Side-chain recognition between an antibody Fv and a phage DNA ligase adenylation domain

The target, an NAD+-dependent DNA ligase adenylation domain from an unclassified Caudoviricetes phage: MIRFPRRWNAITCINYLQRKIILNSIAYYKYDKSFVSDSYFDEMSHQLVQMQKDFTGNIEADTEYGYMMYDFDGSTGFDLPDRLFPHDKEYLTQMTEYYIRRHEKPKPVKKTTKTGRRKLF

The starting antibody Fv: VH: EVQLVQSGAEVKKPGESLRISCKGSGYTSKNAYIEWVRQMPGKGLEWMGDIDAVDLKTTYSPSFQGHVTISADKSISTAYLQWSSLKASDTAMYYCARLPASEEEVVIYWGQGTLVTVSS VL: DIVMTQTPLSLPVTPGEPASISCKSSQSLLNESFDLNLLTWYLQKPGQSPQLLIYWASNRASGVPDRFSGSGSGTDFTLKISRVEAEDVGVYYCQNRHADPATFGQGTKLEIK

The two are predicted to dock like this:
Amino acid sequence: MIRFPRRWNAITCINYLQRKIILNSIAYYKYDKSFVSDSYFDEMSHQLVQMQKDFTGNIEADTEYGYMMYDFDGSTGFDLPDRLFPHDKEYLTQMTEYYIRRHEKPKPVKKTTKTGRRKLF
Amino acid sequence: EVQLVQSGAEVKKPGESLRISCKGSGYTSKNAYIEWVRQMPGKGLEWMGDIDAVDLKTTYSPSFQGHVTISADKSISTAYLQWSSLKASDTAMYYCARLPASEEEVVIYWGQGTLVTVSS
Amino acid sequence: DIVMTQTPLSLPVTPGEPASISCKSSQSLLNESFDLNLLTWYLQKPGQSPQLLIYWASNRASGVPDRFSGSGSGTDFTLKISRVEAEDVGVYYCQNRHADPATFGQGTKLEIK
């Protein structure tokens, strides 16, 4: 379970999880990278689903990415980048690229596999 | 488009009270901090504090704690900066800025400024 | 409080030449949880409000020309202008976004000489 800074309100916490899930989807789909383990991604996803369920306001209207994540069920995020408004997609792609530059490594040799989060899109 | 429109210039005497305002519009999200920044004549920018636009919790710079009050009225998307008793040293330009409620969000919008002049 | 120190405080530049501004913080601005350097650069043109130039130390804000670049990590940061234009005149500020209070540097006044 993700712990948040005490300063953050519920909307900030939800926005953070929405953003982190989308960023990992962009990294995985566009750049063949992952910032977190599959189990940590699942943990974030399930926590977001629960927080959105418990939220007393309107997820779609009140949260940053609720317009495209209000119905997120905690499964894969394969279509998430395609659901973004162009401005949001540009912003989050820049953020993803920033994180990749900070952690740049030689690209691993890819196995041709049929399973796992590599199909996140 | 996102806009922050501040109240007009003020000319006051020492000891008077004052509240200036910062009205926002055009956001896709209401979740942000509204911060206040002072710029004394010919000087640099000073962070005074902020207010969470959703839960109205305030944070102050130690330099301004107890000297000003930051508040907001969510129903009209307006933040306020107020003094109970102005001093001549409060003469400055005051800016509001809207910033994300997260360290990862970076889009920052500024108001046009409110000039406050305090002289006897 | 994190102290932000800019050098130089005054920077006269001939048009078309490069400019470089240093910003040093008294504490690291690297947020290890997000792996972001939480340093922001602004330009305040004469008579105007500040405007965002650079976020996360090195990312240009929307609409900012590519002659502006930011670099650095931890406590040492640099803003560079590859070829100064007349419209670049104003005061440049760095700001700590890592910890409250979100302190600014003293400002660097860029002028055409």

The site combines a target loop bearing R7, W8 and N9, a helical stretch running from I11 to K20, and a further patch from Y91 to H103. Heavy-chain CDR-H1 and CDR-H2 meet the loop, CDR-H3 reaches R19, and the light chain covers Y98, Y99 and R102. Numbering is sequential along each chain. All structures and outcomes here are computed, and none has been measured. Each step makes one mutation in the current lead, initially the starting Fv.

Consider heavy-chain V54N, which is predicted to worsen binding. In CDR-H2, V54 rests against target N9. The variant cannot be placed on the target with confidence, so the idea that a polar amide replaces this small nonpolar contact poorly remains an inference.

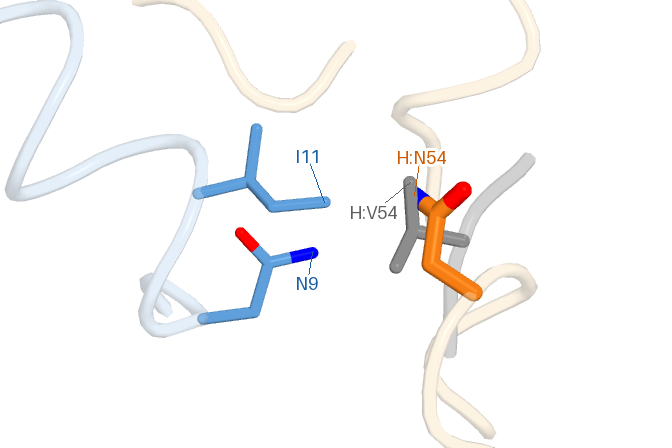
Heavy-chain V54N beside target N9 and I11, with the old side chain gray, the new one orange and target residues blue. Each close-up shows one of several predicted models, with close polar atoms joined by dashes; the discussion ignores those that don't recur across predictions.

Carrying light-chain L36F, the modelled complex appears less stable than that of the current lead. L36, in CDR-L1, lies against target Y98 and Y99. A rigid ring may be too bulky there, although this variant also lacks a reliable pose.

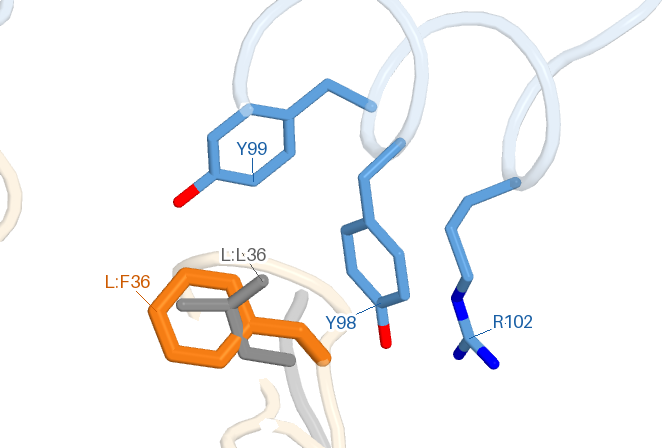
Light-chain L36F, laid onto the earlier design's pose, with target Y98, Y99 and R102.

In the heavy-chain Y33L variant, the predicted bond with the target is much stronger than in the current lead. The CDR-H1 tyrosine packs against target R7, whereas leucine only grazes it. The gains come in CDR-H3, which engages target W8: the A101 backbone and E103 form hydrogen bonds to it, and S102 packs against it. Heavy-chain E104 loses contact with target M95. Removing the large ring plausibly lets CDR-H3 settle against W8. This variant becomes the current lead.

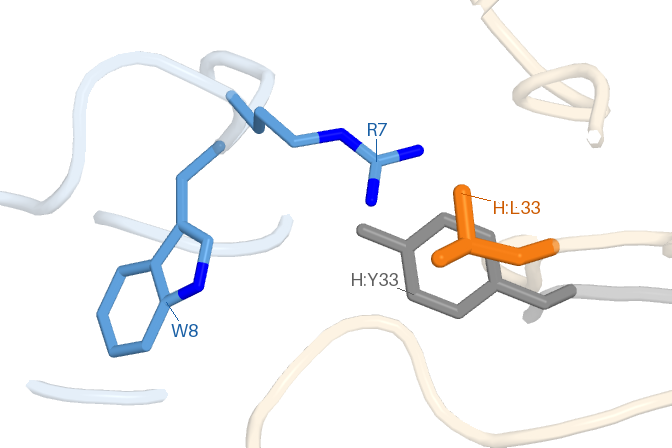
Heavy-chain Y33L with target R7 and W8.

In silico, the affinity of the heavy-chain D55K variant declines relative to the current lead. In CDR-H2, the aspartate only brushes target N9, while lysine packs against it. Heavy-chain E104 and light-chain D35 gain packing on target Y99 and H103 respectively, but heavy-chain D52 and E104 lose theirs on N9 and Y16. These exchanges do not clearly explain the result, though a positive charge may be unwelcome near an arginine-bearing loop.

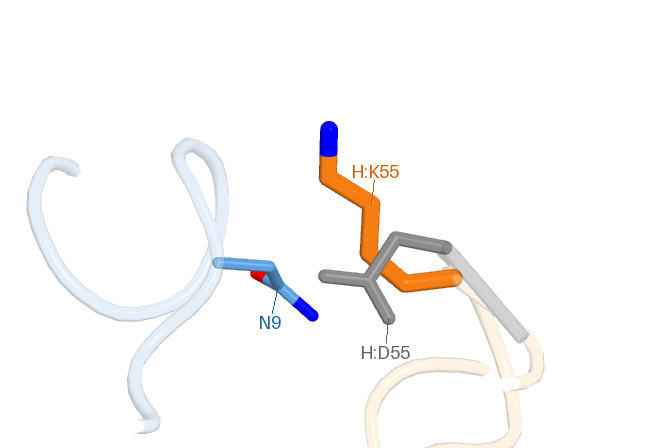
Heavy-chain D55K with target N9.

The heavy-chain E104Y variant looks, in the model, like a worse binder than the current lead. This CDR-H3 glutamate forms salt bridges with target R19 and K20, hydrogen-bonds to Y99 and lies against Y16. Tyrosine makes only glancing contact with R19 and R118, and the Fv adopts a different pose. The basic patch seems to need an acidic partner.

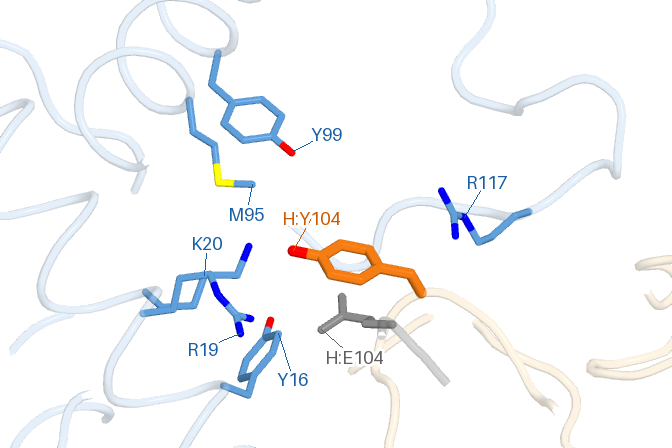
Heavy-chain E104Y with target Y16, R19, K20, M95, Y99 and R117.

Consider light-chain F34Y, which is expected to weaken binding. In CDR-L1, F34 sits against target P5, W8 and Y16. Tyrosine keeps W8 and Y16 but gives up P5, while heavy-chain E103 loses its hydrogen bond to W8 and E104 its packing on Y16. The added hydroxyl probably fits this largely nonpolar cluster poorly.

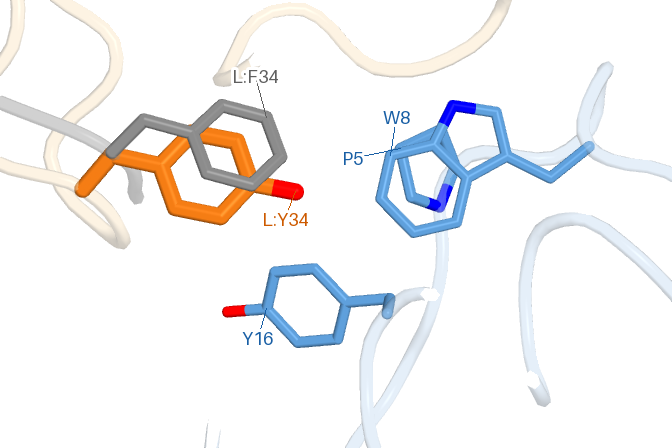
Light-chain F34Y with target P5, W8 and Y16.

Carrying heavy-chain N31D, the computed complex appears far less stable than that of the current lead. Both CDR-H1 residues hydrogen-bond to target N9 and T12 and pack against I11, and aspartate adds packing on T12. Heavy-chain K30 even gains a salt bridge to target D62, and V54 regains contact with N9. However, heavy-chain A101 and E103 lose their hydrogen bonds to W8, and D52 its packing on N9. A charge among neutral partners may be costly to desolvate and may shift the Fv away from W8, even though the local contacts survive.

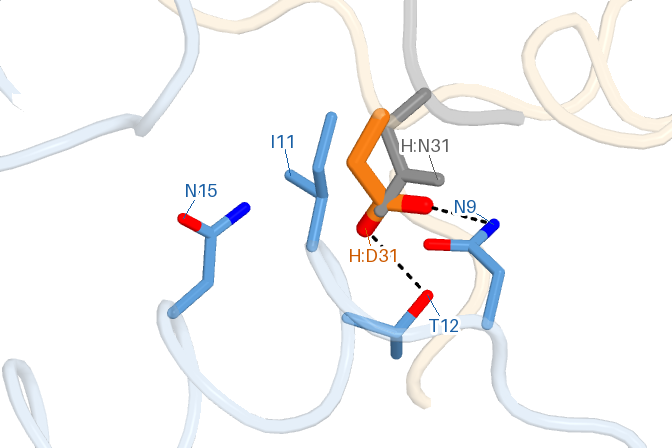
Heavy-chain N31D with target N9, I11, T12 and N15.

In the heavy-chain E103D variant, the modelled bond with the target is weaker than in the current lead. The CDR-H3 glutamate hydrogen-bonds to target W8, which aspartate scarcely reaches. Since the charge is unchanged, the missing methylene is the likely cause.

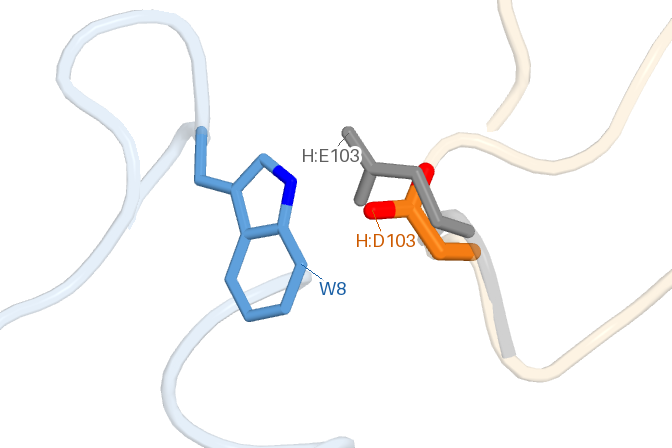
Heavy-chain E103D with target W8.

In silico, the heavy-chain S102N variant's affinity falls below that of the current lead. S102, in CDR-H3, packs against target W8 and hydrogen-bonds to R19. Asparagine keeps only faint contact with W8, and the pose changes, suggesting too little room for the larger amide.

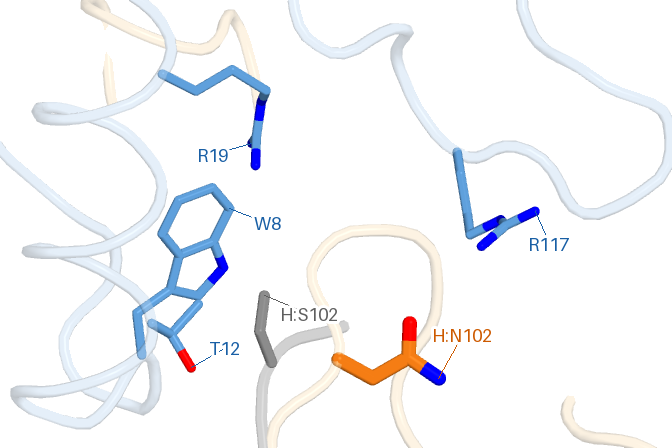
Heavy-chain S102N with target W8, T12, R19 and R117.

The heavy-chain E105I variant looks like a poorer binder than the current lead in the prediction. This CDR-H3 glutamate lies along target R19 and forms a salt bridge with it, despite the nearby negative charge of target E64. Isoleucine finds no lasting partner. Heavy-chain S102 also loses its hydrogen bond to R19, A101 its backbone bond to W8, and D52 its packing on N9. The salt bridge apparently matters more than relief from repulsion.

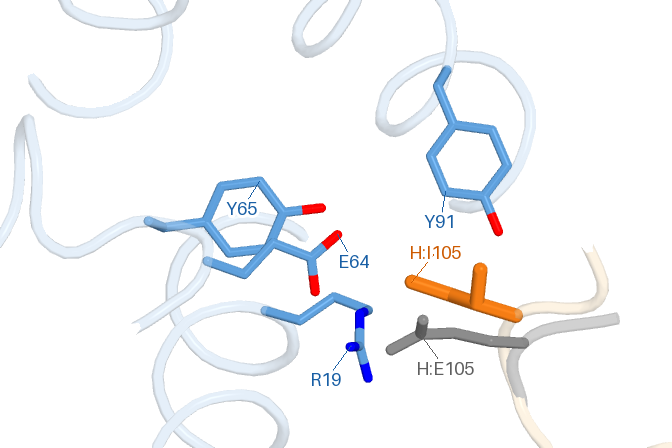
Heavy-chain E105I with target R19, E64, Y65 and Y91.

Consider heavy-chain T59D, which tends to worsen predicted binding. In the current lead, this CDR-H2 threonine touches target R7 only lightly. Aspartate might seem a natural partner, but it makes no persistent contact and the pose shifts. R7 pairs with heavy-chain D50 and light-chain D100 from the start, so another acid may only crowd like charges together.

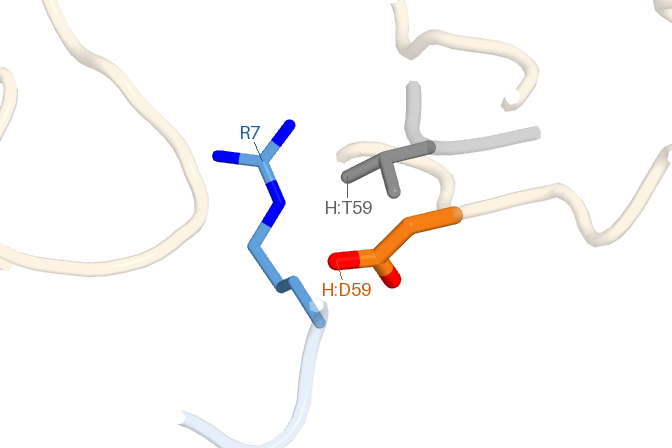
Heavy-chain T59D with target R7.

Carrying heavy-chain T59Y, the modelled complex appears about as stable as that of the current lead. The ring packs against target R7 more fully than threonine does, yet brings no clear benefit. The position seems to tolerate neutral bulk, and T59 is retained.

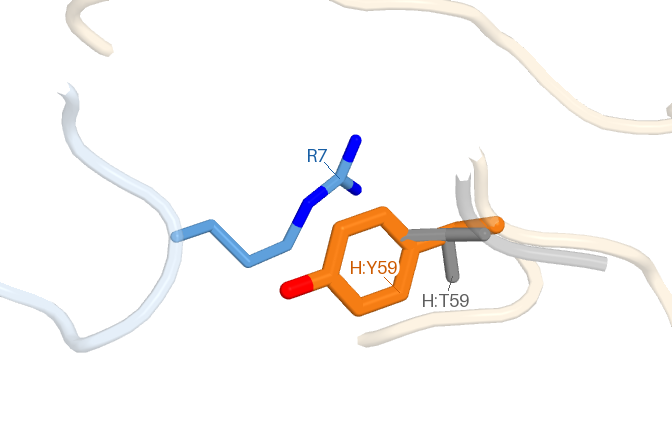
Heavy-chain T59Y with target R7.

In the heavy-chain S102R variant, the predicted bond with the target is far weaker than in the current lead. No dependable pose emerges. A long, positive side chain presumably both overfills the serine's place against target W8 and repels R19.

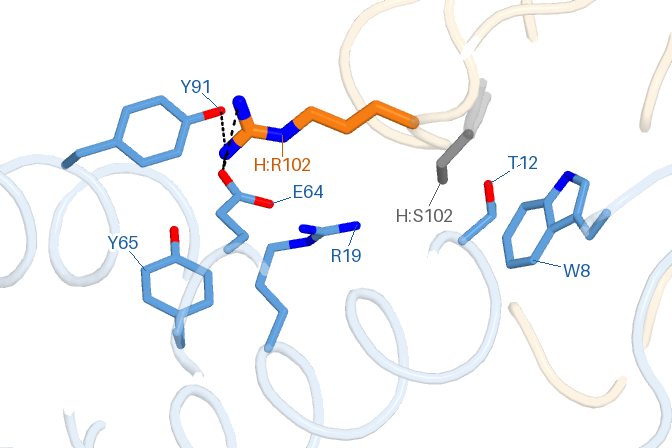
Heavy-chain S102R with target W8, T12, R19, E64, Y65 and Y91.

In silico, the heavy-chain E104D variant's affinity improves over the current lead. Aspartate keeps the packing on target Y16 and the salt bridge to R19, but gives up K20 and Y99. Meanwhile, heavy-chain E105 no longer sits close to target E64. The shorter acid may preserve the important charge pair, which tyrosine loses, while letting the loop ease that repulsion. This variant becomes the current lead.

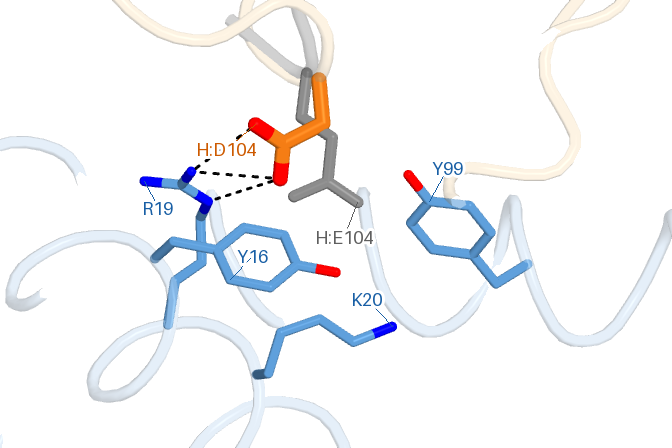
Heavy-chain E104D with target Y16, R19, K20 and Y99.

The heavy-chain S102T variant looks, by computation, like a worse binder than the current lead. Threonine preserves the packing on target W8 and the hydrogen bond to R19, and heavy-chain V54 gains contact with N9. But heavy-chain E103 loses its hydrogen bond to W8, and E105 again approaches target E64. Even an added methyl seems enough to disturb the loop, in keeping with the larger replacements tried here.

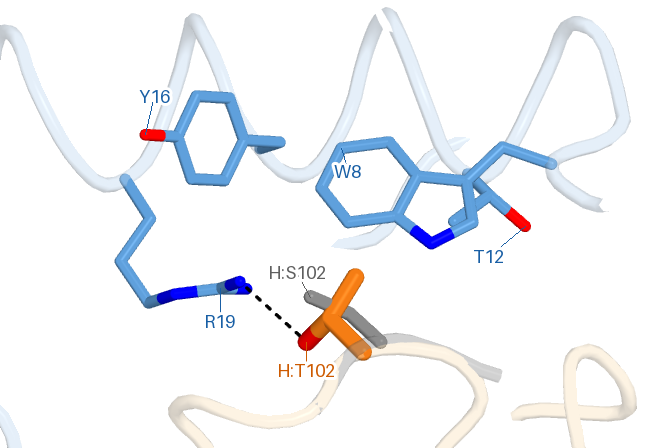
Heavy-chain S102T with target W8, T12, Y16 and R19.

The best design overall carries heavy-chain Y33L and E104D. It is predicted to bind far better than the starting Fv, with moderate confidence in the modelled interface.

Its sequence: VH: EVQLVQSGAEVKKPGESLRISCKGSGYTSKNALIEWVRQMPGKGLEWMGDIDAVDLKTTYSPSFQGHVTISADKSISTAYLQWSSLKASDTAMYYCARLPASEDEVVIYWGQGTLVTVSS VL: DIVMTQTPLSLPVTPGEPASISCKSSQSLLNESFDLNLLTWYLQKPGQSPQLLIYWASNRASGVPDRFSGSGSGTDFTLKISRVEAEDVGVYYCQNRHADPATFGQGTKLEIK

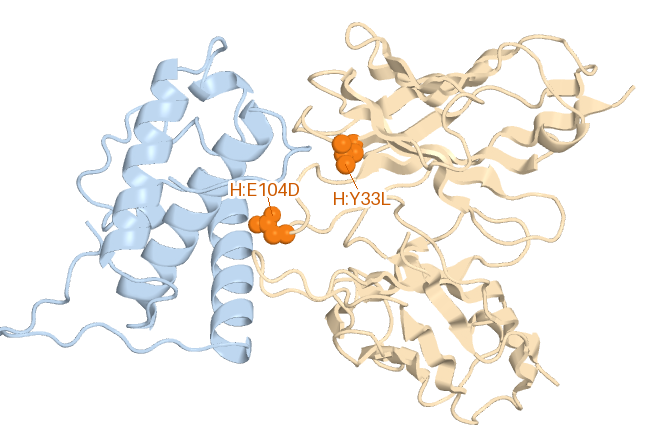
The final complex, with the target pale blue, the Fv pale orange and the side chains that differ from the start as orange spheres.

For this target, the predictions favor a CDR-H3 fitted closely to W8 and R19. On the heavy chain, that means leucine rather than tyrosine at 33, a small serine at 102, the reach of glutamate at 103, and acids facing R19, with aspartate at 104 and glutamate at 105. Target N9 and T12 favor the neutral amide of heavy-chain N31, with V54 and D55 preferred nearby. Light-chain F34 suits target W8 and Y16, and L36 suits Y98. Heavy-chain D50 and light-chain D100 and D35 pair with target R7 and R102 in the model, though none was varied. The changes to avoid are extra bulk at heavy-chain 102 or light-chain 34 and 36, new acids at heavy-chain 31 or 59, positive charge at heavy-chain 55 or 102, and removal of either acid beside R19.